The binder covers a mostly helical surface on its target, a four helix bundle protein from Bacillales, shown here as what may be a single domain. Exposed hydrophobic side chains lie beside a pair of glutamates, and a basic patch runs from a loop into the adjoining helix.

Target sequence: MTVFAKCRDLIAYTFQITNNTTRFPKRIRFTVTNRLQEMTLLMYENLLMANEIFPVDAEDVRERKRYQQKTLALSKQVLFLIELSLEQGRIEAGSASYWSGLVEEVQKLTGKWMQSDSRRFQNL

Starting minibinder, 64 residues: MRRYNAEGFTLADVRAVRRFLRRMRALRRRMKREGASEDEIRAAVDAEIEASKNRAVRRYFLGE

Folding the sequences together gives this model.
Amino acid sequence: MTVFAKCRDLIAYTFQITNNTTRFPKRIRFTVTNRLQEMTLLMYENLLMANEIFPVDAEDVRERKRYQQKTLALSKQVLFLIELSLEQGRIEAGSASYWSGLVEEVQKLTGKWMQSDSRRFQNL
Amino acid sequence: MRRYNAEGFTLADVRAVRRFLRRMRALRRRMKREGASEDEIRAAVDAEIEASKNRAVRRYFLGE
Repeated sequence: MTVFAKCRDLIAYTFQITNNTTRFPKRIRFTVTNRLQEMTLLMYENLLMANEIFPVDAEDVRERKRYQQKTLALSKQVLFLIELSLEQGRIEAGSASYWSGLVEEVQKLTGKWMQSDSRRFQNL
Repeated sequence: MRRYNAEGFTLADVRAVRRFLRRMRALRRRMKREGASEDEIRAAVDAEIEASKNRAVRRYFLGE
């Protein structure tokens, strides 16, 4: 499974679960729901930005890596909001585990991509 | 036709969906200030989705 496919799974699940108005009432939609939806889409956008850069020098390698790192930074915020949602009783432990599992897979695949890039572009 | 499916989206497609969401948040804020009910806001957002000519927006929110 590619990091792009896994991140798409994460986005779809995030929209499905946060659009549940019983669990995520509309009065918190502006803060919690919108943040989760925006951050998962932005994770995907940053992965696409990294993929658009084919490095020809060290500056390009750093720029590509910055986008990969932005995805990881956003993923930590997503995990925090999932945990907060569990603590507030909005989602069940099984849902929290599945949802954070999707985030963690994106993290692992992003990290593997960065490791591969380190080897691939070591002479730039 | 599954909603929220970004398969095959380009960078421009993802950005279009994000721009649309920001525009809908602004619409909601304006309607709330003007005293609109939650049902009225939902209807206005649904109308904007149906009126959108952007294929990525339509595919993402309507499952086309």

None of these binders has been made or assayed, so all structures and binding effects are predictions. Each mutant is built on the incumbent, the best design so far, and compared with it.

We begin with p.Glu7Lys, at a binder loop glutamate that only grazes target Arg8. Predicted binding is far worse than that of the incumbent. The mutant has no reliable placement on the target. Repulsion between the lysine and Arg8 may contribute, although so faint a contact hardly explains so large a loss.

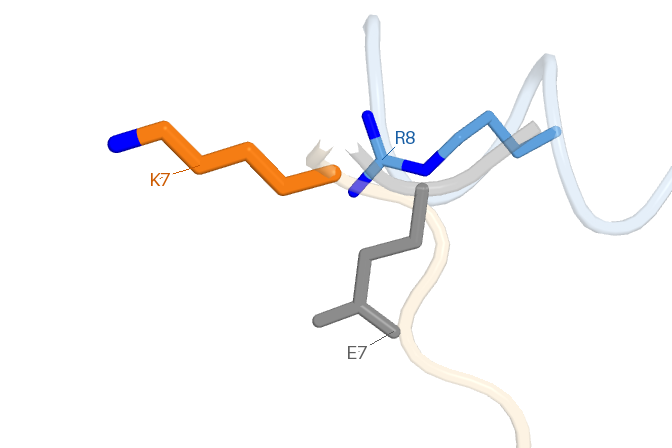
Binder p.Glu7Lys overlaid on the earlier pose near target Arg8, with the old side chain gray, the new one orange and the target residue blue. Only one of the repeated predictions is pictured each time, with dashes for its possible hydrogen bonds; only those that persist from model to model count as bonds in the text.

The edit p.Glu38Gln changes a glutamate in binder helix 2 that rests against target Lys26. Interaction is expected to be strongly disfavoured, and no dependable pose emerges. Glutamine keeps the shape but drops the charge, which suggests that negative charge matters beside the basic loop.

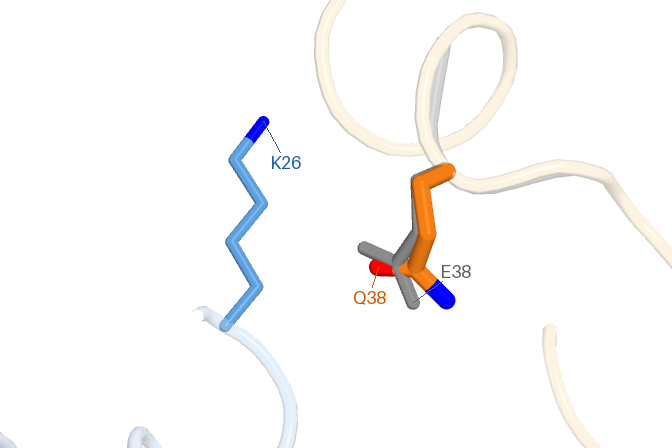
Binder p.Glu38Gln overlaid on the earlier pose near target Lys26.

Two edits come together in binder helix 3: p.Arg55Pro, at a residue with no lasting target contact, and p.Tyr60Leu, at one lying against target Phe15. Predicted affinity improves, and both are carried forward. Pro55 stays out of the interface, while Leu60 still meets Phe15. Binder Tyr4 and Ala6 gain packing with target Asn19 and Ile11, respectively, and binder Phe9 gains a backbone hydrogen bond to target Tyr44. The binder's loop may sit better, but neither edit can be credited alone.

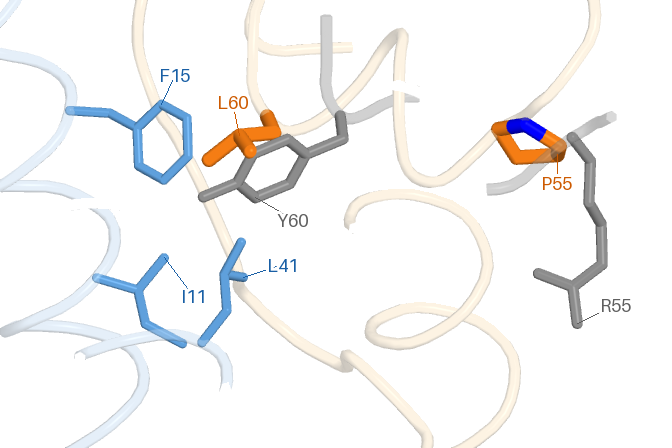
Binder p.Tyr60Leu and p.Arg55Pro, with target Ile11, Phe15 and Leu41.

Now combine p.Tyr4Arg with p.Glu38Gln. Binder Tyr4, in the loop, covers target Ala12, Phe15, Gln16 and Asn19 and hydrogen bonds to Asn19; binder Glu38 touches target Lys26. Modelled binding is much weaker than the incumbent's. Neither new residue keeps a stable contact, and binder Ala6 leaves target Arg8 and Ile11. Lost aromatic packing and lost charge could both contribute.

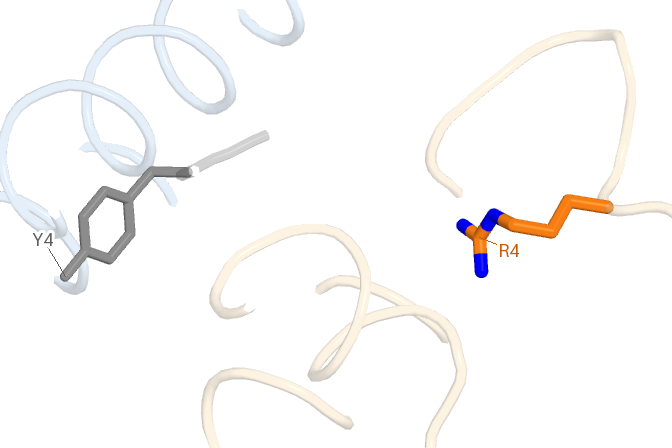
Binder p.Tyr4Arg, with the old binder overlaid on the new pose and no target residue near enough to draw.

With p.Glu38Tyr, an aromatic ring replaces the binder glutamate next to target Lys26. Interaction is predicted to be heavily disfavoured, leaving no trustworthy pose. Glutamine and tyrosine differ greatly in shape but are both neutral, so the missing charge is the likeliest common cause.

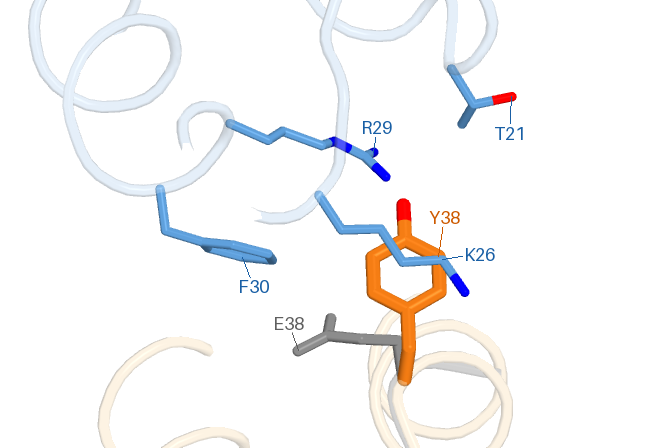
Binder p.Glu38Tyr overlaid on the earlier pose, with target Thr21, Lys26, Arg29 and Phe30.

In binder helix 1, p.Arg18Ala replaces an arginine that forms salt bridges with target Glu38 and Glu45 and lies across target Leu41 and Leu42. Computed affinity falls sharply, and the bound arrangement becomes uncertain. Arginine probably suits this mixed surface by offering hydrocarbon to the leucines and a charged tip to the glutamates. Alanine has neither the reach nor the charge.

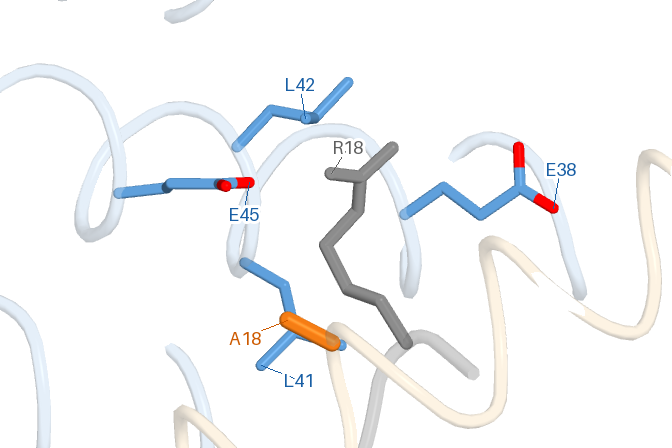
Binder p.Arg18Ala, with target Glu38, Leu41, Leu42 and Glu45.

One turn away, p.Val14Ala alters a binder valine nestled against target Leu41, Tyr44 and Glu45. Predicted binding is far poorer than the incumbent's, with no convincing placement. The edit removes just two methyl groups, so close filling of this space appears to matter.

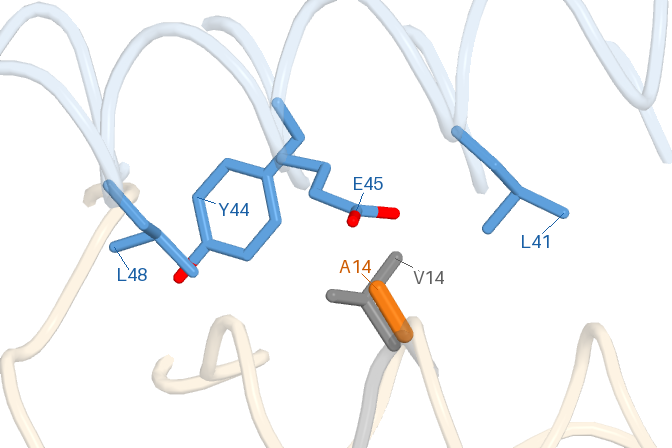
Binder p.Val14Ala overlaid on the earlier pose, with target Leu41, Tyr44, Glu45 and Leu48.

Consider p.Phe61Ser in binder helix 3, where the phenylalanine leans on target Phe15. Interaction is expected to be greatly disfavoured. The mutant cannot be positioned with confidence, plausibly because a small polar serine cannot cover the target's ring.

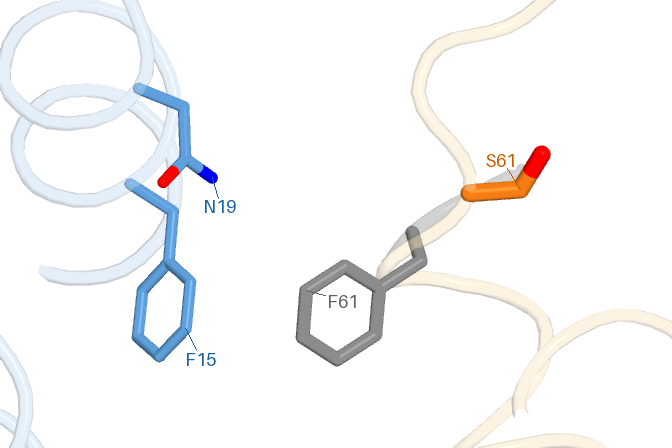
Binder p.Phe61Ser overlaid on the earlier pose, with target Phe15 and Asn19.

The edit p.Arg28Glu reverses a charge in binder helix 1, at a residue touching target Phe30. Modelled affinity rises, and this mutant becomes the incumbent. Glu28 keeps that packing and adds a salt bridge to target Arg29. Binder Arg42 no longer crowds the like-charged Arg29, although binder Asp39 loses its salt bridge to target Lys26. A better charge match with the basic patch is the likely benefit.

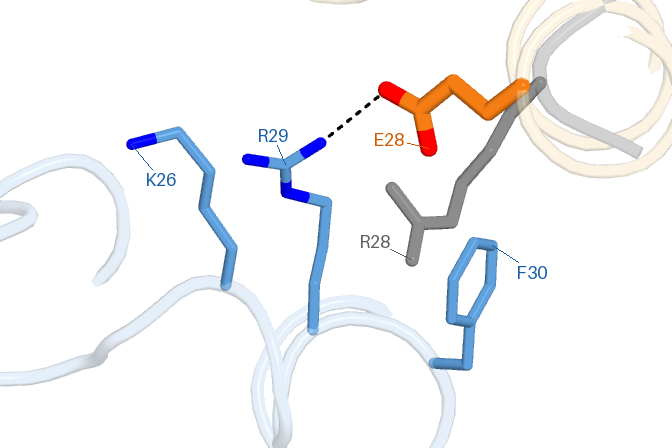
Binder p.Arg28Glu, with target Lys26, Arg29 and Phe30.

Also in binder helix 1, p.Arg15Pro replaces a salt bridge partner of target Glu45. Binding is predicted to be much worse than the incumbent's, and the pose is unresolved. Proline both removes the charge and tends to disrupt helices; this mutant cannot separate those effects.

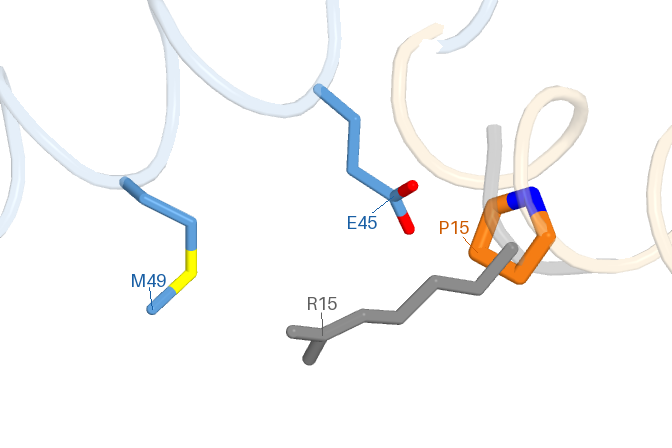
Binder p.Arg15Pro, with target Glu45 and Met49.

In the binder's loop, p.Phe9Pro changes a residue that engages target Tyr44 through packing and a backbone hydrogen bond. The computed interaction is strongly disfavoured. Pro9 touches target Arg8 instead, the binder shifts, and its Tyr4 loses packing with target Phe15 and Gln16 and the hydrogen bond to Asn19. Proline's constrained backbone, which has no amide hydrogen, may be unable to hold the loop against Tyr44.

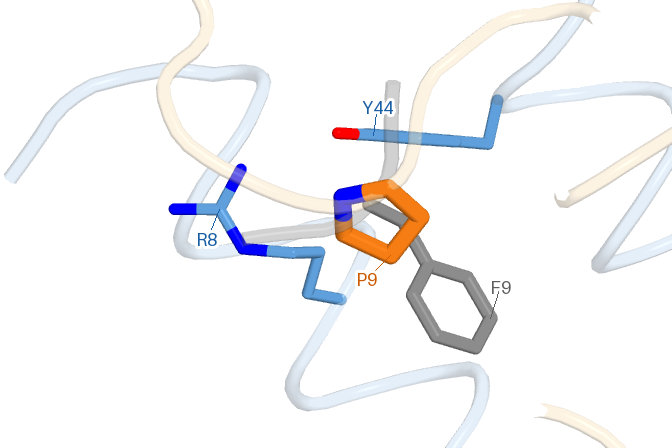
Binder p.Phe9Pro, with target Arg8 and Tyr44.

Next, p.Tyr4Arg is paired with p.Leu60Ile. Binder Tyr4 spans target Ala12, Phe15, Gln16 and Asn19, and binder Leu60 also meets Phe15. Predicted affinity drops steeply, and no credible complex emerges. Both edits could disturb the packing around Phe15, so the effect of isoleucine itself remains unknown.

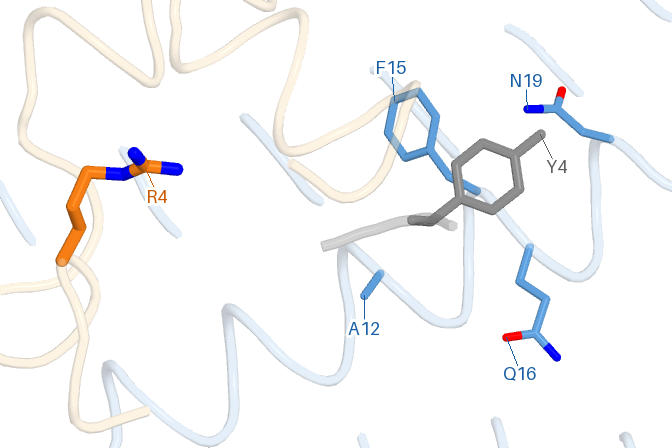
Binder p.Tyr4Arg overlaid on the earlier pose, with target Ala12, Phe15, Gln16 and Asn19.

Taken alone, p.Tyr4Arg replaces the binder ring on those same four target residues. Modelled binding is far below the incumbent's. Arg4 finds no lasting partner, and binder Ala6 loses target Ile11, even as binder Phe9 picks up new packing. This edit therefore suffices for a large predicted loss, probably because a flexible, charged chain fits the patch less well than a flat ring.

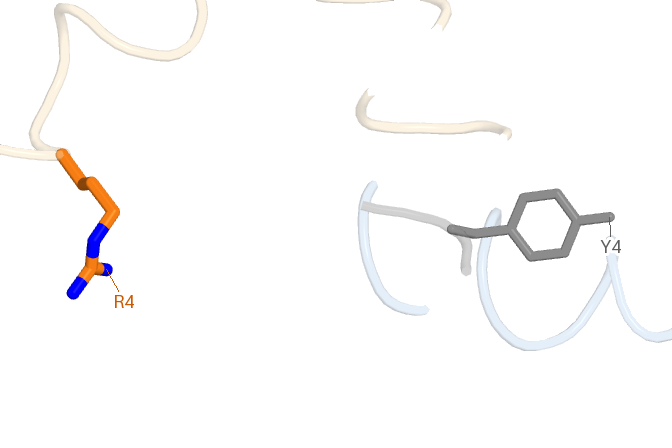
Binder p.Tyr4Arg alone, with the old binder overlaid on the new pose and no target residue within drawing distance.

In binder helix 2, p.Arg42Asn changes an arginine that sits close to target Lys26, another positive residue. Interaction is predicted to be favoured, and the edit joins the incumbent. Asn42 rests against Lys26 and hydrogen bonds to target Arg29, including through the backbone. Binder Leu21 gains target Asn34 and Gln37, while binder Tyr4 gives up target Phe15 and its hydrogen bond to Asn19. Trading repulsion for hydrogen bonding seems to outweigh such losses.

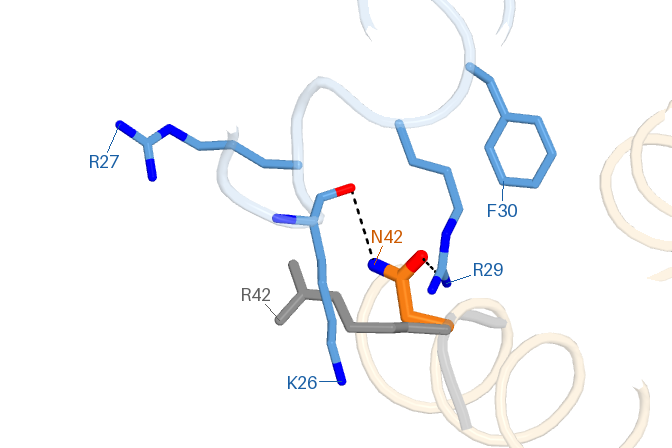
Binder p.Arg42Asn, with the old binder overlaid on the new pose beside target Lys26, Arg27, Arg29 and Phe30.

The pair p.Asn42Trp and p.Leu60Ser changes that binder asparagine, held against target Lys26 and Arg29, and a leucine that now contacts target Ile11 and Phe15, with a backbone hydrogen bond to Asn19. Computed affinity worsens greatly. Trp42 lies against target Lys26 and Arg27 without bonding to Arg29, and Ser60 retains Phe15 and the backbone bond but loses Ile11. Either the missing hydrogen bonds or the reduced hydrophobic cover could be responsible.

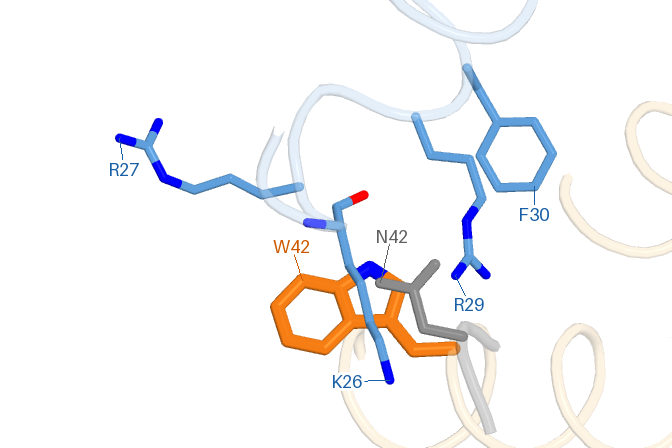
Binder p.Asn42Trp, with target Lys26, Arg27, Arg29 and Phe30.

Another pair is p.Asn5Asp and p.Leu60Phe. Binder Asn5, in the loop, just brushes target Ala12, while binder Leu60 engages target Ile11, Phe15 and Asn19. Predicted binding is worse than the incumbent's. Asp5 has no stable partner, and Phe60 keeps the leucine's contacts. Binder Phe9 gains packing but loses its backbone hydrogen bond to target Tyr44, and binder Ala6 leaves target Ile11. The new charge or the larger ring may unsettle the loop.

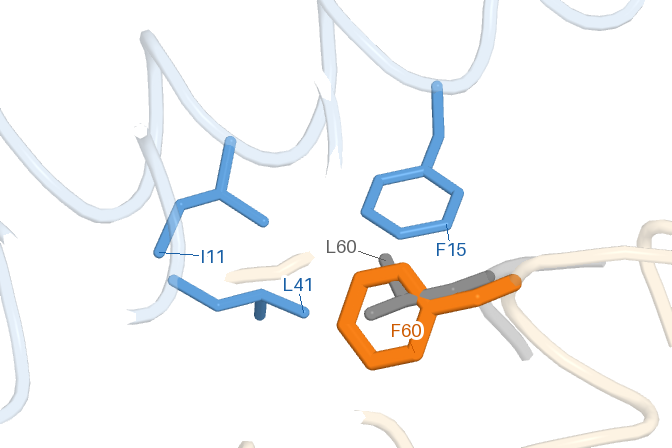
Binder p.Leu60Phe, with target Ile11, Phe15 and Leu41.

The edit p.Phe61Tyr adds a hydroxyl to a binder ring resting on target Phe15. Interaction is expected to be essentially unaffected, and the incumbent stays. Tyr61 makes the same contact. Set beside the serine mutant, this suggests that the position needs a bulky packing surface and can accommodate a polar tip.

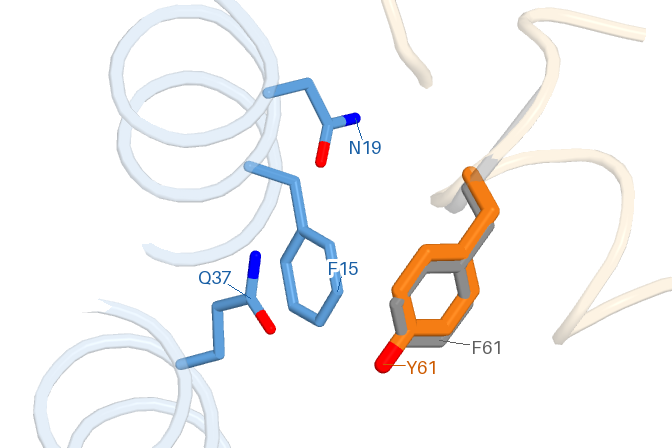
Binder p.Phe61Tyr, with target Phe15, Asn19 and Gln37.

Now take p.Phe9Tyr with p.Arg18Trp. Binder Phe9 has its backbone hydrogen bond to target Tyr44, and binder Arg18 bridges target Glu38 and Glu45 while covering Leu41 and Leu42. Modelled affinity declines sharply. Tyr9 keeps the backbone bond and touches target Arg8; Trp18 meets target Glu38 and Leu42 but forms no salt bridges. Lost charge at position 18 would agree with the alanine mutant, though Tyr9 may share the blame.

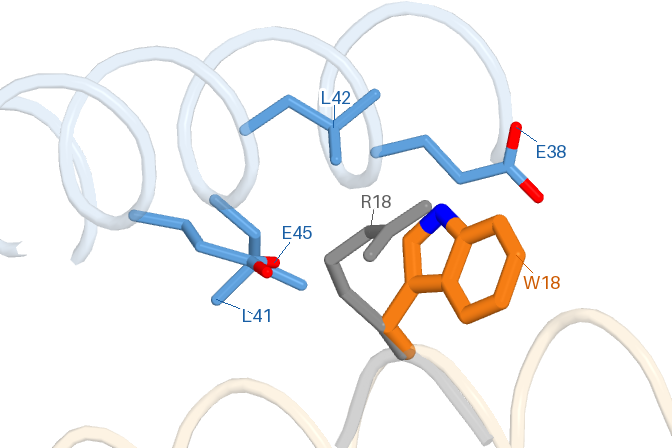
Binder p.Arg18Trp, with target Glu38, Leu41, Leu42 and Glu45.

In binder helix 1, p.Leu21His replaces a leucine lying against target Asn34, Gln37 and Glu38. Predicted binding is on par with that of the incumbent, which is retained. His21 keeps these neighbours and hydrogen bonds to target Gln37 and Glu38. The new bonds may only repay the cost of taking polar groups out of water.

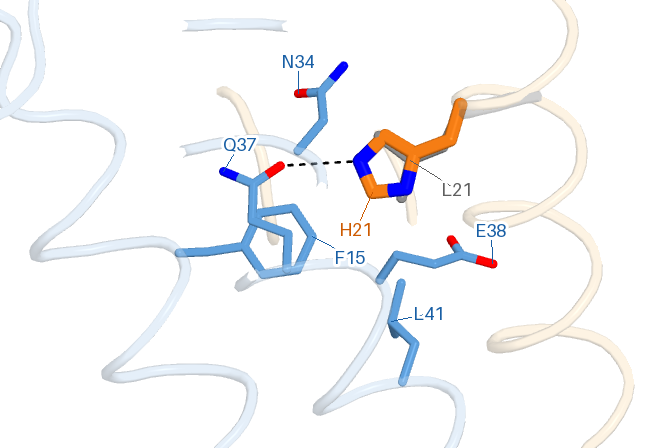
Binder p.Leu21His, with target Phe15, Asn34, Gln37, Glu38 and Leu41.

The best design overall carries p.Arg28Glu, p.Arg42Asn, p.Arg55Pro and p.Tyr60Leu. It is predicted to bind far better than the start, and its interface is modelled with confidence.

Final sequence: MRRYNAEGFTLADVRAVRRFLRRMRALERRMKREGASEDEINAAVDAEIEASKNPAVRRLFLGE

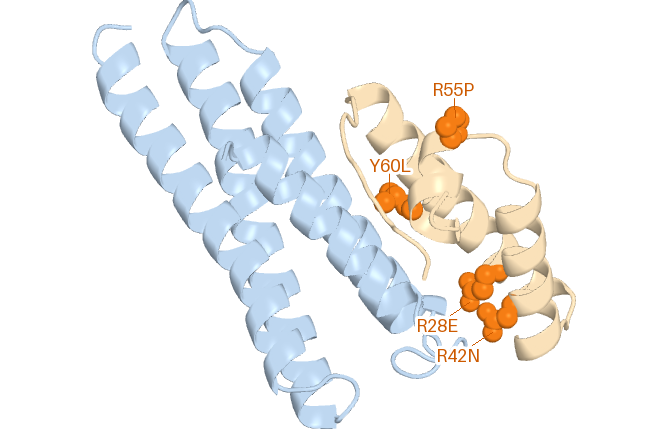
The final complex, with the target pale blue, the binder pale orange and side chains that differ from the start as orange spheres.

Along binder helix 1, the predictions favour hydrophobic packing flanked by positive charge. Val14 fills the space by target Leu41 and Tyr44, Arg18 pairs with target Glu38 and Glu45, and Arg15 also reaches Glu45. Binder Leu11 and Val17 extend the packing, though neither is varied here, and position 21 accepts leucine or histidine.

Around the target helix bearing Ile11, Phe15 and Asn19, they favour tyrosine at binder position 4 and an aromatic ring at 61. Leucine serves at 60, although every edit there comes with a companion. The binder's loop also holds target Tyr44 through a backbone hydrogen bond at position 9.

Opposite target Lys26, Arg27 and Arg29, they favour an acidic and polar binder surface: glutamate at 28 and 38, and asparagine at 42. In the final model, binder Asp46 supplies the salt bridges here and the two glutamates only pack, so their benefit may lie in the overall charge match.

The changes predicted to be best avoided are arginine facing that basic patch or at binder position 4, lysine at 7, neutral replacements at 18 or 38, small side chains at 14 or 61, and proline at 9 or 15.